Student: The target is V-type proton ATPase subunit G from Neurospora crassa: MSAQKSAGIQLLLDAEREATKIVQKAREYRTKRVREARDEAKKEIEAYKAQKEAEFKKFEAEHTQGNQAAQEEANAEAEARIREIKEAGNKNREQVIKDLLHAVFTPSPEAMAAH

The starting minibinder has 94 residues: SFHARVARALRRANRFLAGTRRRLGHSQRELARVRAAGDDPTALAFYEQVIPILEDNIEEFEEALEVVFAQIPKRERRRARRARGLPPDPEDID

The predicted pose of the binder on its target:
């Protein structure tokens, strides 16, 4: 019973090292290559279009009447919230996966002393 | 115990994924409502941008879970998938 538990725990410790390497590599291949290229292209096109539209509309609005301060503040707040949602999602995902790996592969203090 | 730690961690991971999926569904419904009303361009832009972010979060999380599951021994993977209500992976049946 104790030897079977120790052998199972040792197998999971070895798997933890391999899982960490595989998670990092898989994330780099699947997520980075496809997402970054697609997202960067979309962001660049949208930002350029939005910037040119905004420049033209700002020029015309300044020629008429424009109480744009409140609207610009609302837009900036929305953009900040989008960044916060993205960053929080990444942090929460990383924390949960870290907690999962820790729970699955964390040896007892005795097993860690083997290094 | 080990099995209790694994089950707890998997339930926590599943709750995070389910929570993100709920936020995605809510954002999709809000986008449809804002489009129909047509009176809030800031909200329209917000939901149009948030939805892809939530989709990316889900996809990246699912990919990472698949890798972690591959590192658990076959017997324990089948037990963990049963606890999640998932069918057995054919590769685990050897």
């Amino acid at each position: 019973m104790s030897a079977q538990k120790s052998a199972g725990i040792q197998l999971l410790l070895d798997a933890e090292r391999e899982a960490t390497k595989i998670v990092q590599k898989a994330r780099e291949y699947r997520t980075k290559r496809v997402r970054e290229a697609r997202d960067e292209a979309k962001k660049e096109i949208e930002a350029y279009k939005a910037q040119k539209e905004a420049e033209f509309k700002k020029f015309e609005a300044e020629h008429t009447q424009g109480n744009q301060a409140a609207q610009e503040e609302a837009n900036a707040e929305a953009e900040a919230r989008i960044r916060e949602i993205k960053e929080a999602g990444n942090k929460n995902r990383e924390q949960v996966i870290k907690d999962l790996l820790h729970a699955v592969f964390t040896p007892s203090p005795e097993a860690m002393a083997a290094h | 115990s080990f099995h209790a730690r694994v089950a707890r961690a998997l339930r926590r991971a599943n709750r995070f994924l389910a929570g993100t999926r709920r936020r995605l569904g809510h954002s999709q419904r809000e986008l449809a409502r804002v489009r129909a009303a047509g009176d809030d361009p800031t909200a329209l832009a917000f939901y149009e941008q948030v939805i892809p972010i939530l989709e990316d979060n889900i996809e990246e999380f699912e990919e990472a879970l698949e890798v972690v599951f591959a590192q658990i021994p076959k017997r324990e993977r089948r037990r963990a998938r049963r606890a999640r209500g998932l069918p057995p992976d054919p590769e685990d049946i050897d």

How does it sit on the target?

Tutor: It has two helices, but the model cannot place it with confidence. All structures and outcomes here come from computation rather than laboratory measurement. Each variant is compared with the current lead, initially this design.

Student: What does F46S+E60S+E63A do to the binder?

Tutor: Predicted affinity decreases. Helix 2 loses an aromatic ring and two negative charges, but without a reliable pose, no contact explains the drop.

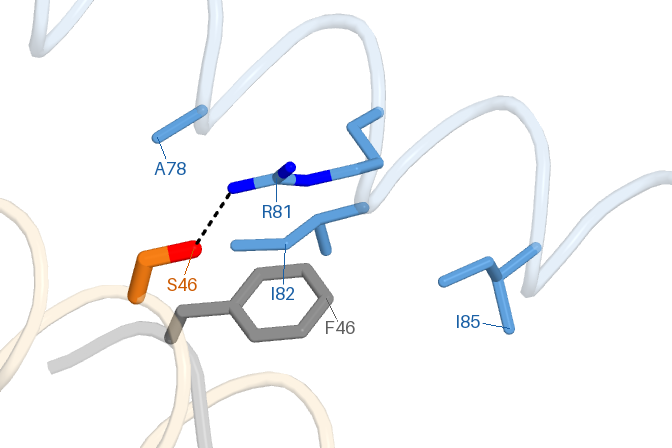
F46S with target A78, R81, I82 and I85; close-ups show the old side chain gray, the new one orange and target residues blue. Throughout, dashed lines are the polar contacts of just the one model drawn; some don't hold up in repeat predictions, and the text doesn't count them.

Student: And N57H+A64F?

Tutor: This variant is less likely to bind, by the model. Both replacements add rings to helix 2, and its placement stays uncertain.

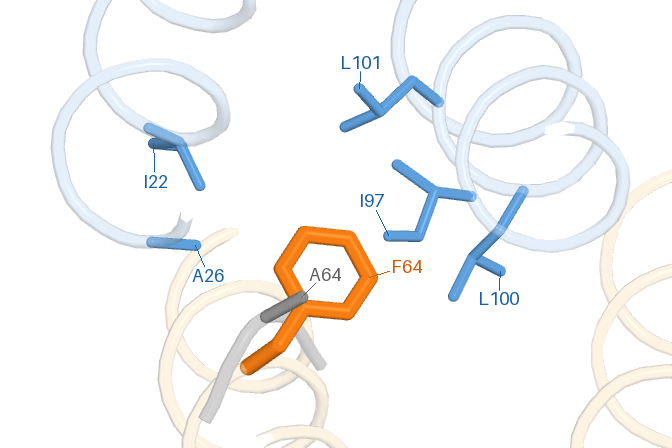
A64F with target I97, L100 and L101.

Student: What about A13V+V50I+P73E?

Tutor: Predicted affinity falls. Each helix gets a larger hydrophobic side chain and a proline becomes acidic, without settling the pose.

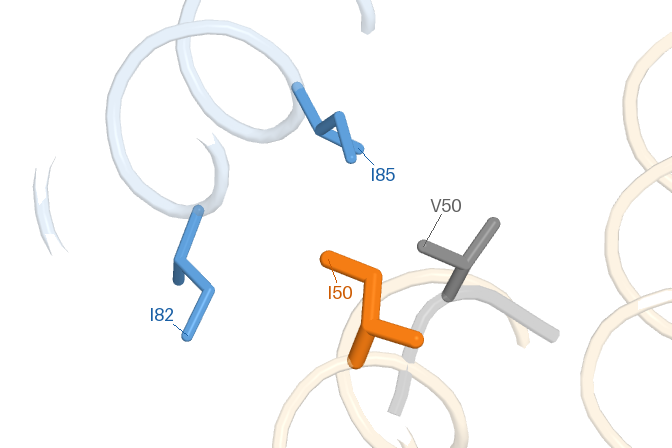
V50I with target I82 and I85.

Student: How does R5I+E60I+Q71W fare?

Tutor: Binding is predicted to weaken. Three charged or polar residues become hydrophobic, so extra greasy surface alone seems insufficient.

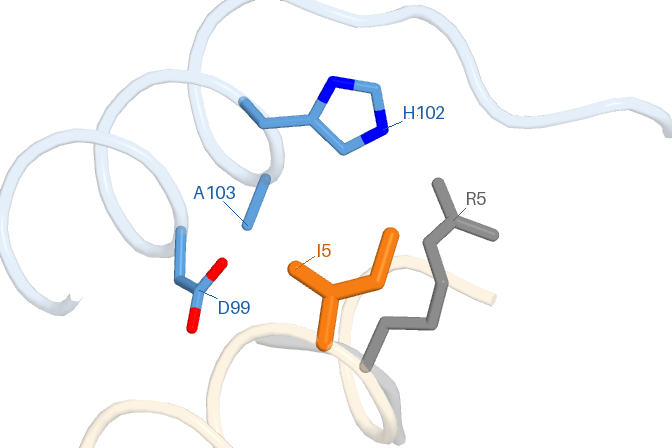
R5I with target D99, H102 and A103, the old binder overlaid on the new pose.

Student: And L10F+D56A+Q71F?

Tutor: Predicted affinity probably decreases. Each helix gains a phenylalanine and helix 2 loses an acid, with no dependable contacts to interpret.

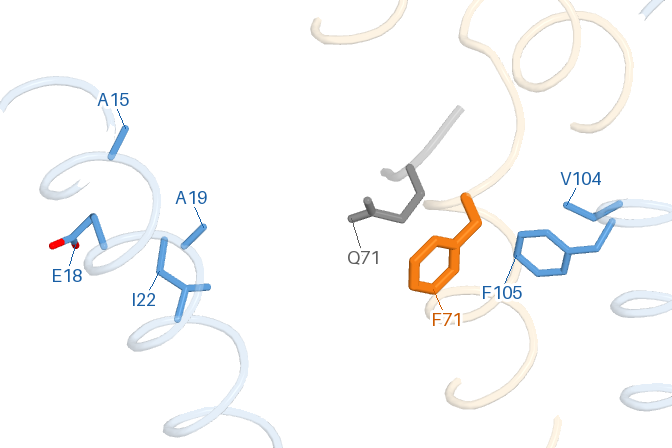
Q71F with target I22, V104 and F105.

Student: What happens with R5F+T42I+E59W?

Tutor: The model makes binding less likely. Again hydrophobic groups replace polar ones across both helices, and no clear pose emerges.

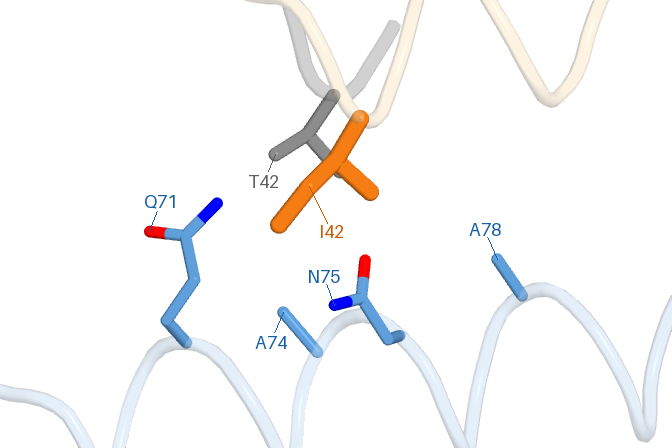
T42I with target Q71, A74, N75 and A78, the old binder overlaid.

Student: What of R12N+E59D+F61Q?

Tutor: Computed affinity drops. Helix 1 loses a positive charge, while helix 2 gets a shorter acid and an amide in place of a ring. The pose remains unresolved.

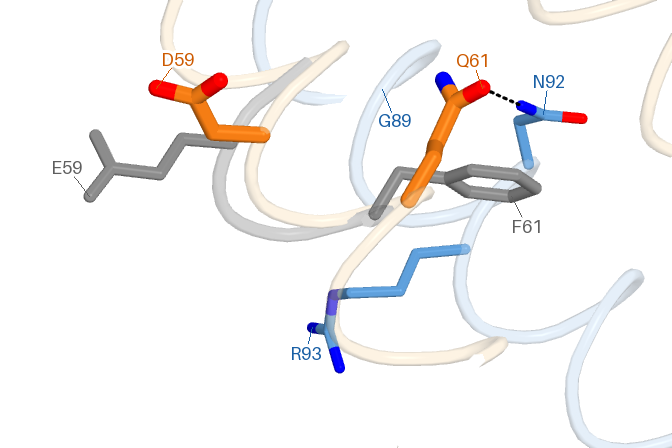
F61Q and E59D with target G89, N92 and R93, the old binder overlaid.

Student: And N57I+V68A+P73A?

Tutor: Predicted affinity decreases. Helix 2 trades an amide for a hydrophobic branch and gains two small alanines; which matters is unclear without a trustworthy pose.

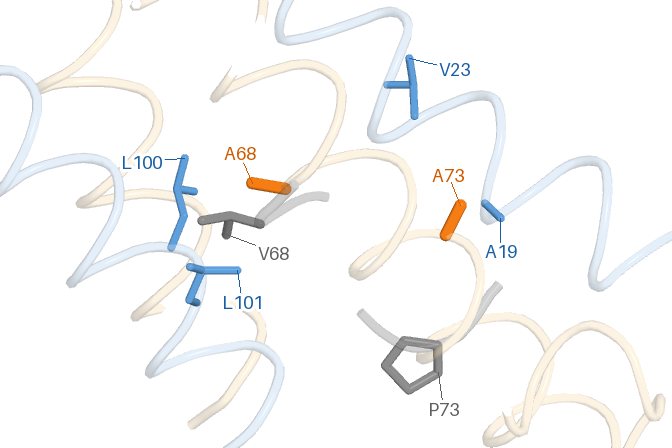
V68A and P73A with target A19, V23, L100 and L101, the old binder overlaid.

Student: How about A9F+V67F+I72N?

Tutor: It is less likely to bind, by the model. Each helix gains a ring and position 72 turns polar, leaving the placement uncertain.

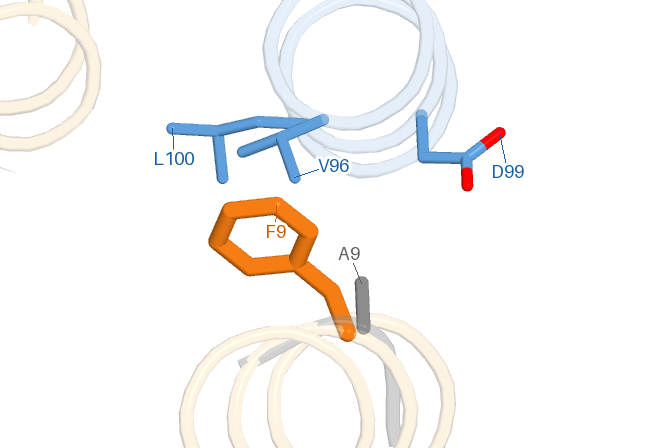
A9F with target V96, D99 and L100, the old binder overlaid.

Student: And R12K+V67F?

Tutor: Predicted affinity is about unchanged. Lysine preserves the charge on helix 1 and phenylalanine adds bulk to helix 2, still without a firm pose. The start remains the current lead.

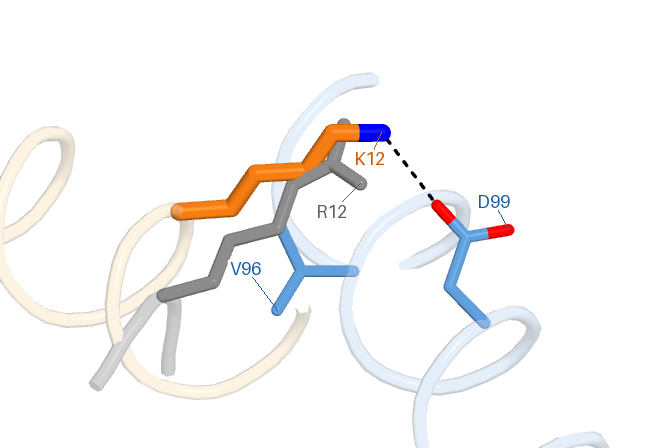
R12K with target V96 and D99.

Student: What does N57Q+F61V+E63A do?

Tutor: Predicted affinity increases greatly, making this the current lead. Helix 2 now has a defined place. Binder Q57 lies against target G89 and R93 and hydrogen-bonds to N90. Binder V61 nestles against target R93, V96 and I97, while A63 has no lasting contact. Compact valine may suit this largely hydrophobic patch, where phenylalanine could be too bulky and glutamine too polar, but no variant isolates that replacement.

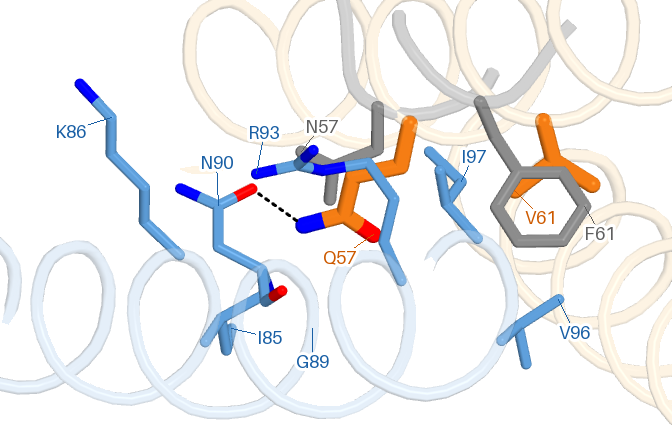
N57Q and F61V with target G89, N90, R93, V96 and I97, the old binder overlaid.

Student: From there, what about Q49W+V68L+R82L?

Tutor: Predicted affinity decreases sharply, and the pose becomes unreliable. In the current lead's helix 2, Q49 touches target I82, V68 meets target L100 and V104, and binder R82 has no stable partner. Larger side chains may crowd the two contact sites, though the effects cannot be separated.

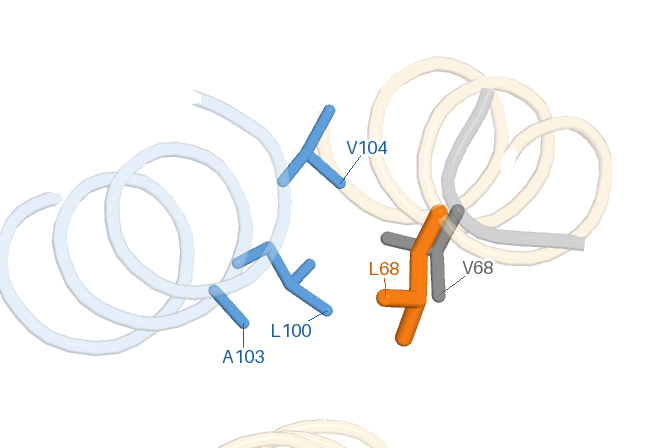
V68L with target L100, A103 and V104, the old binder overlaid.

Student: And R5F+A7L+R35G?

Tutor: By the model, this is far less likely to bind. On helix 1, R5 touches target A103 and hydrogen-bonds to the T106 backbone. Phenylalanine's ring cannot donate that bond and meets target A111 instead. Binder positions 7 and 35 have no steady contact before or after. The pose shifts: the binder's tip reaches target H115, while binder T42 and F46 lose target A74 and R81, respectively. Glycine might also loosen helix 1.

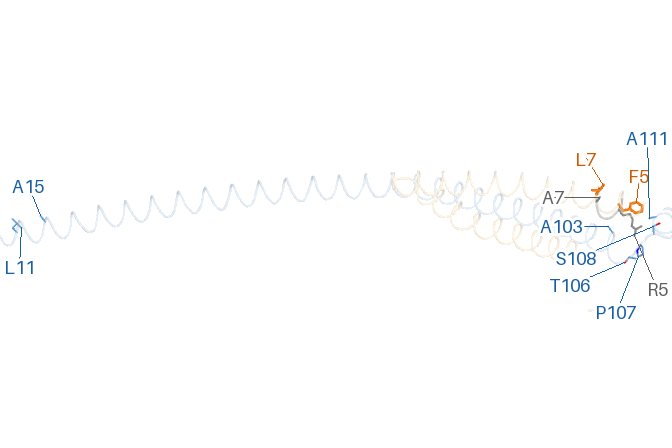
R5F and A7L with target A103, T106 and A111.

Student: What comes of F2H+N14Y?

Tutor: Modelled affinity decreases. On helix 1, H2 keeps phenylalanine's contact with target V104 and adds a hydrogen bond to the A103 backbone, while binder position 14 stays unengaged. However, the pose moves, separating binder Q57 from target R93 and breaking binder R75's hydrogen bond to the target V104 backbone. Those losses may outweigh the new bond.

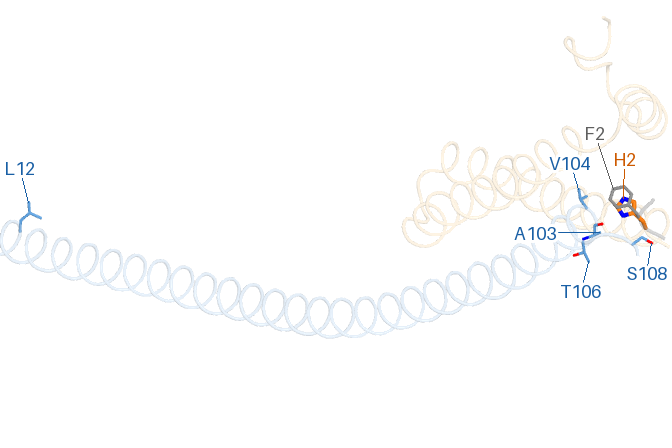
F2H with target A103, V104 and T106.

Student: And R5P+R12N+R82A?

Tutor: Predicted affinity holds about level, so the current lead stays. Binder P5 loses arginine's hydrogen bond to target T106 and only grazes A103. Binder N12 gives up a salt bridge to target D99 and just brushes V96, while binder position 82 remains unengaged. The pose shifts and other contacts go, including binder Q57's bond to target N90. The contacts do not explain this tolerance, but it suggests these polar links are dispensable.

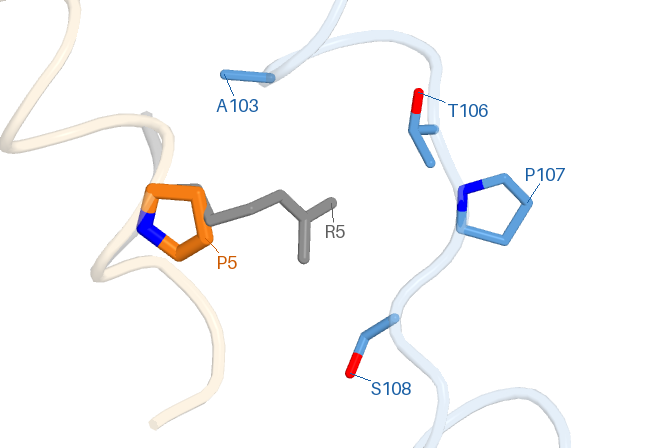
R5P with target A103, T106, P107 and S108.

Student: How does F2W+Q57N fare?

Tutor: It is more likely to bind, by the model, and becomes the current lead. Binder W2 keeps the contact with target V104 and adds a hydrogen bond to its backbone. Tryptophan offers a donor, as histidine does, but with a broader hydrophobic face. The restored binder N57 touches and hydrogen-bonds to target R93, giving up G89 and N90, and binder A9 loses target D99. Either replacement could supply the gain.

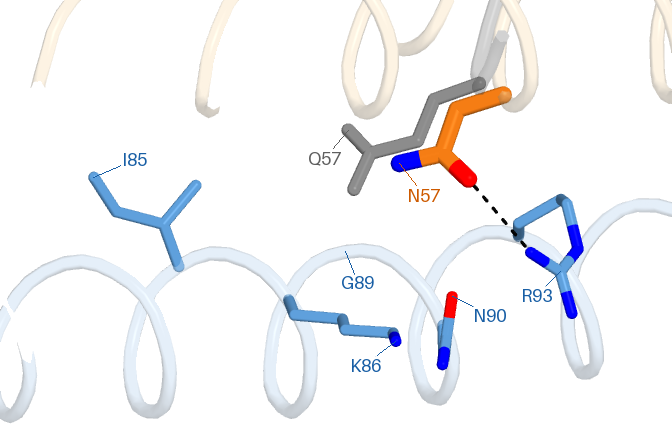
Q57N with target G89, N90 and R93.

Student: What about E60G+V68A+R79A?

Tutor: There is little change in predicted affinity, and the variant is not kept. On helix 2, G60 loses glutamate's salt bridge to target R93, A68 keeps target L100 but loses V104, and position 79 has no regular partner. The shifted pose brings binder A45, Q49 and E55 against target K49, K42 and R38, respectively, which may compensate.

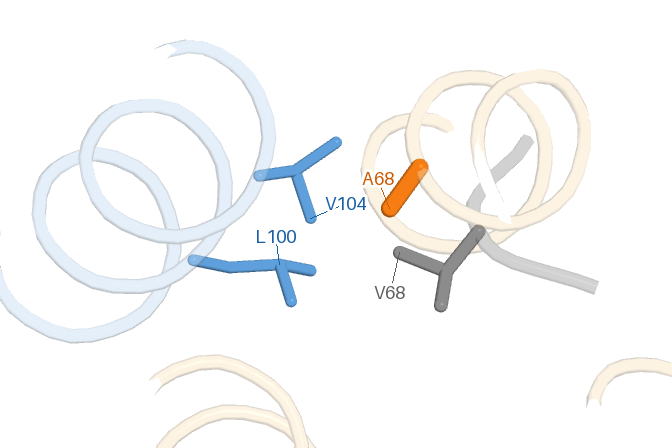
V68A with target L100 and V104.

Student: And R75V+R79A+R82A?

Tutor: Predicted affinity increases slightly, and this becomes the current lead. None of these helix 2 arginines holds a steady contact in the preceding lead. Now V75 rests on target P107 and A79 on target M112, while A82 stays free. As the pose adjusts, binder W2 gains target P107 and A111, and binder R5 loses a hydrogen bond to the target A103 backbone. Small nonpolar side chains plausibly suit proline and methionine better than long charged ones, though no single replacement can be credited.

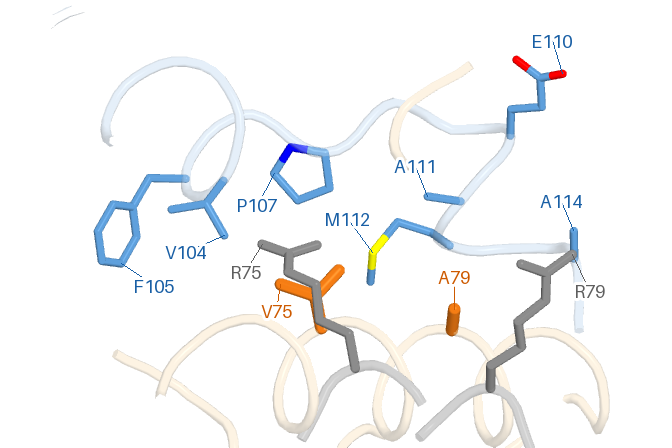
R79A and R75V with target P107, A111 and M112.

Student: Which design ranks highest overall?

Tutor: That one, carrying F2W+F61V+E63A+R75V+R79A+R82A relative to the start. Its predicted affinity is far higher than the start's, and its modelled interface is moderately confident.

Its sequence is: SWHARVARALRRANRFLAGTRRRLGHSQRELARVRAAGDDPTALAFYEQVIPILEDNIEEVEAALEVVFAQIPKVERRAARAARGLPPDPEDID

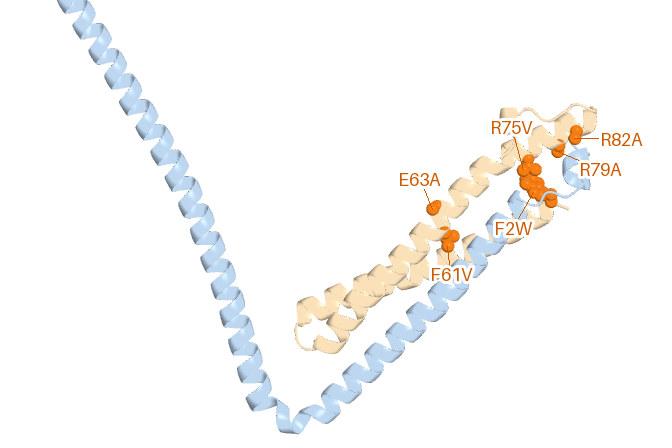
The final complex, with the target pale blue, the binder pale orange and side chains that differ from the start as orange spheres.

Student: So what does this target want from a binder?

Tutor: The predictions favor hydrophobic cover along the target's helical stretch from V96 to F105. Binder V61, A64, L65, V67 and V68 supply it from helix 2, and V6, A9, L10, A13 and F16 from helix 1. At one end, binder F46 covers target A78, I82 and I85. At the other, the favored design has a large aromatic hydrogen-bond donor at position 2 and small nonpolar residues at 75 and 79, facing target V104, P107, A111 and M112.

Polar partners flank this core: binder N57 and E60 meet target R93, and binder R12 meets target D99, although both salt bridges appear expendable. Since the replacements come in groups, the cautions are inferences. The predictions lean against scattering large hydrophobic residues over polar positions or enlarging binder positions 49 and 68 together, and they favor a compact hydrophobic side chain at 61 over a bulky or polar one.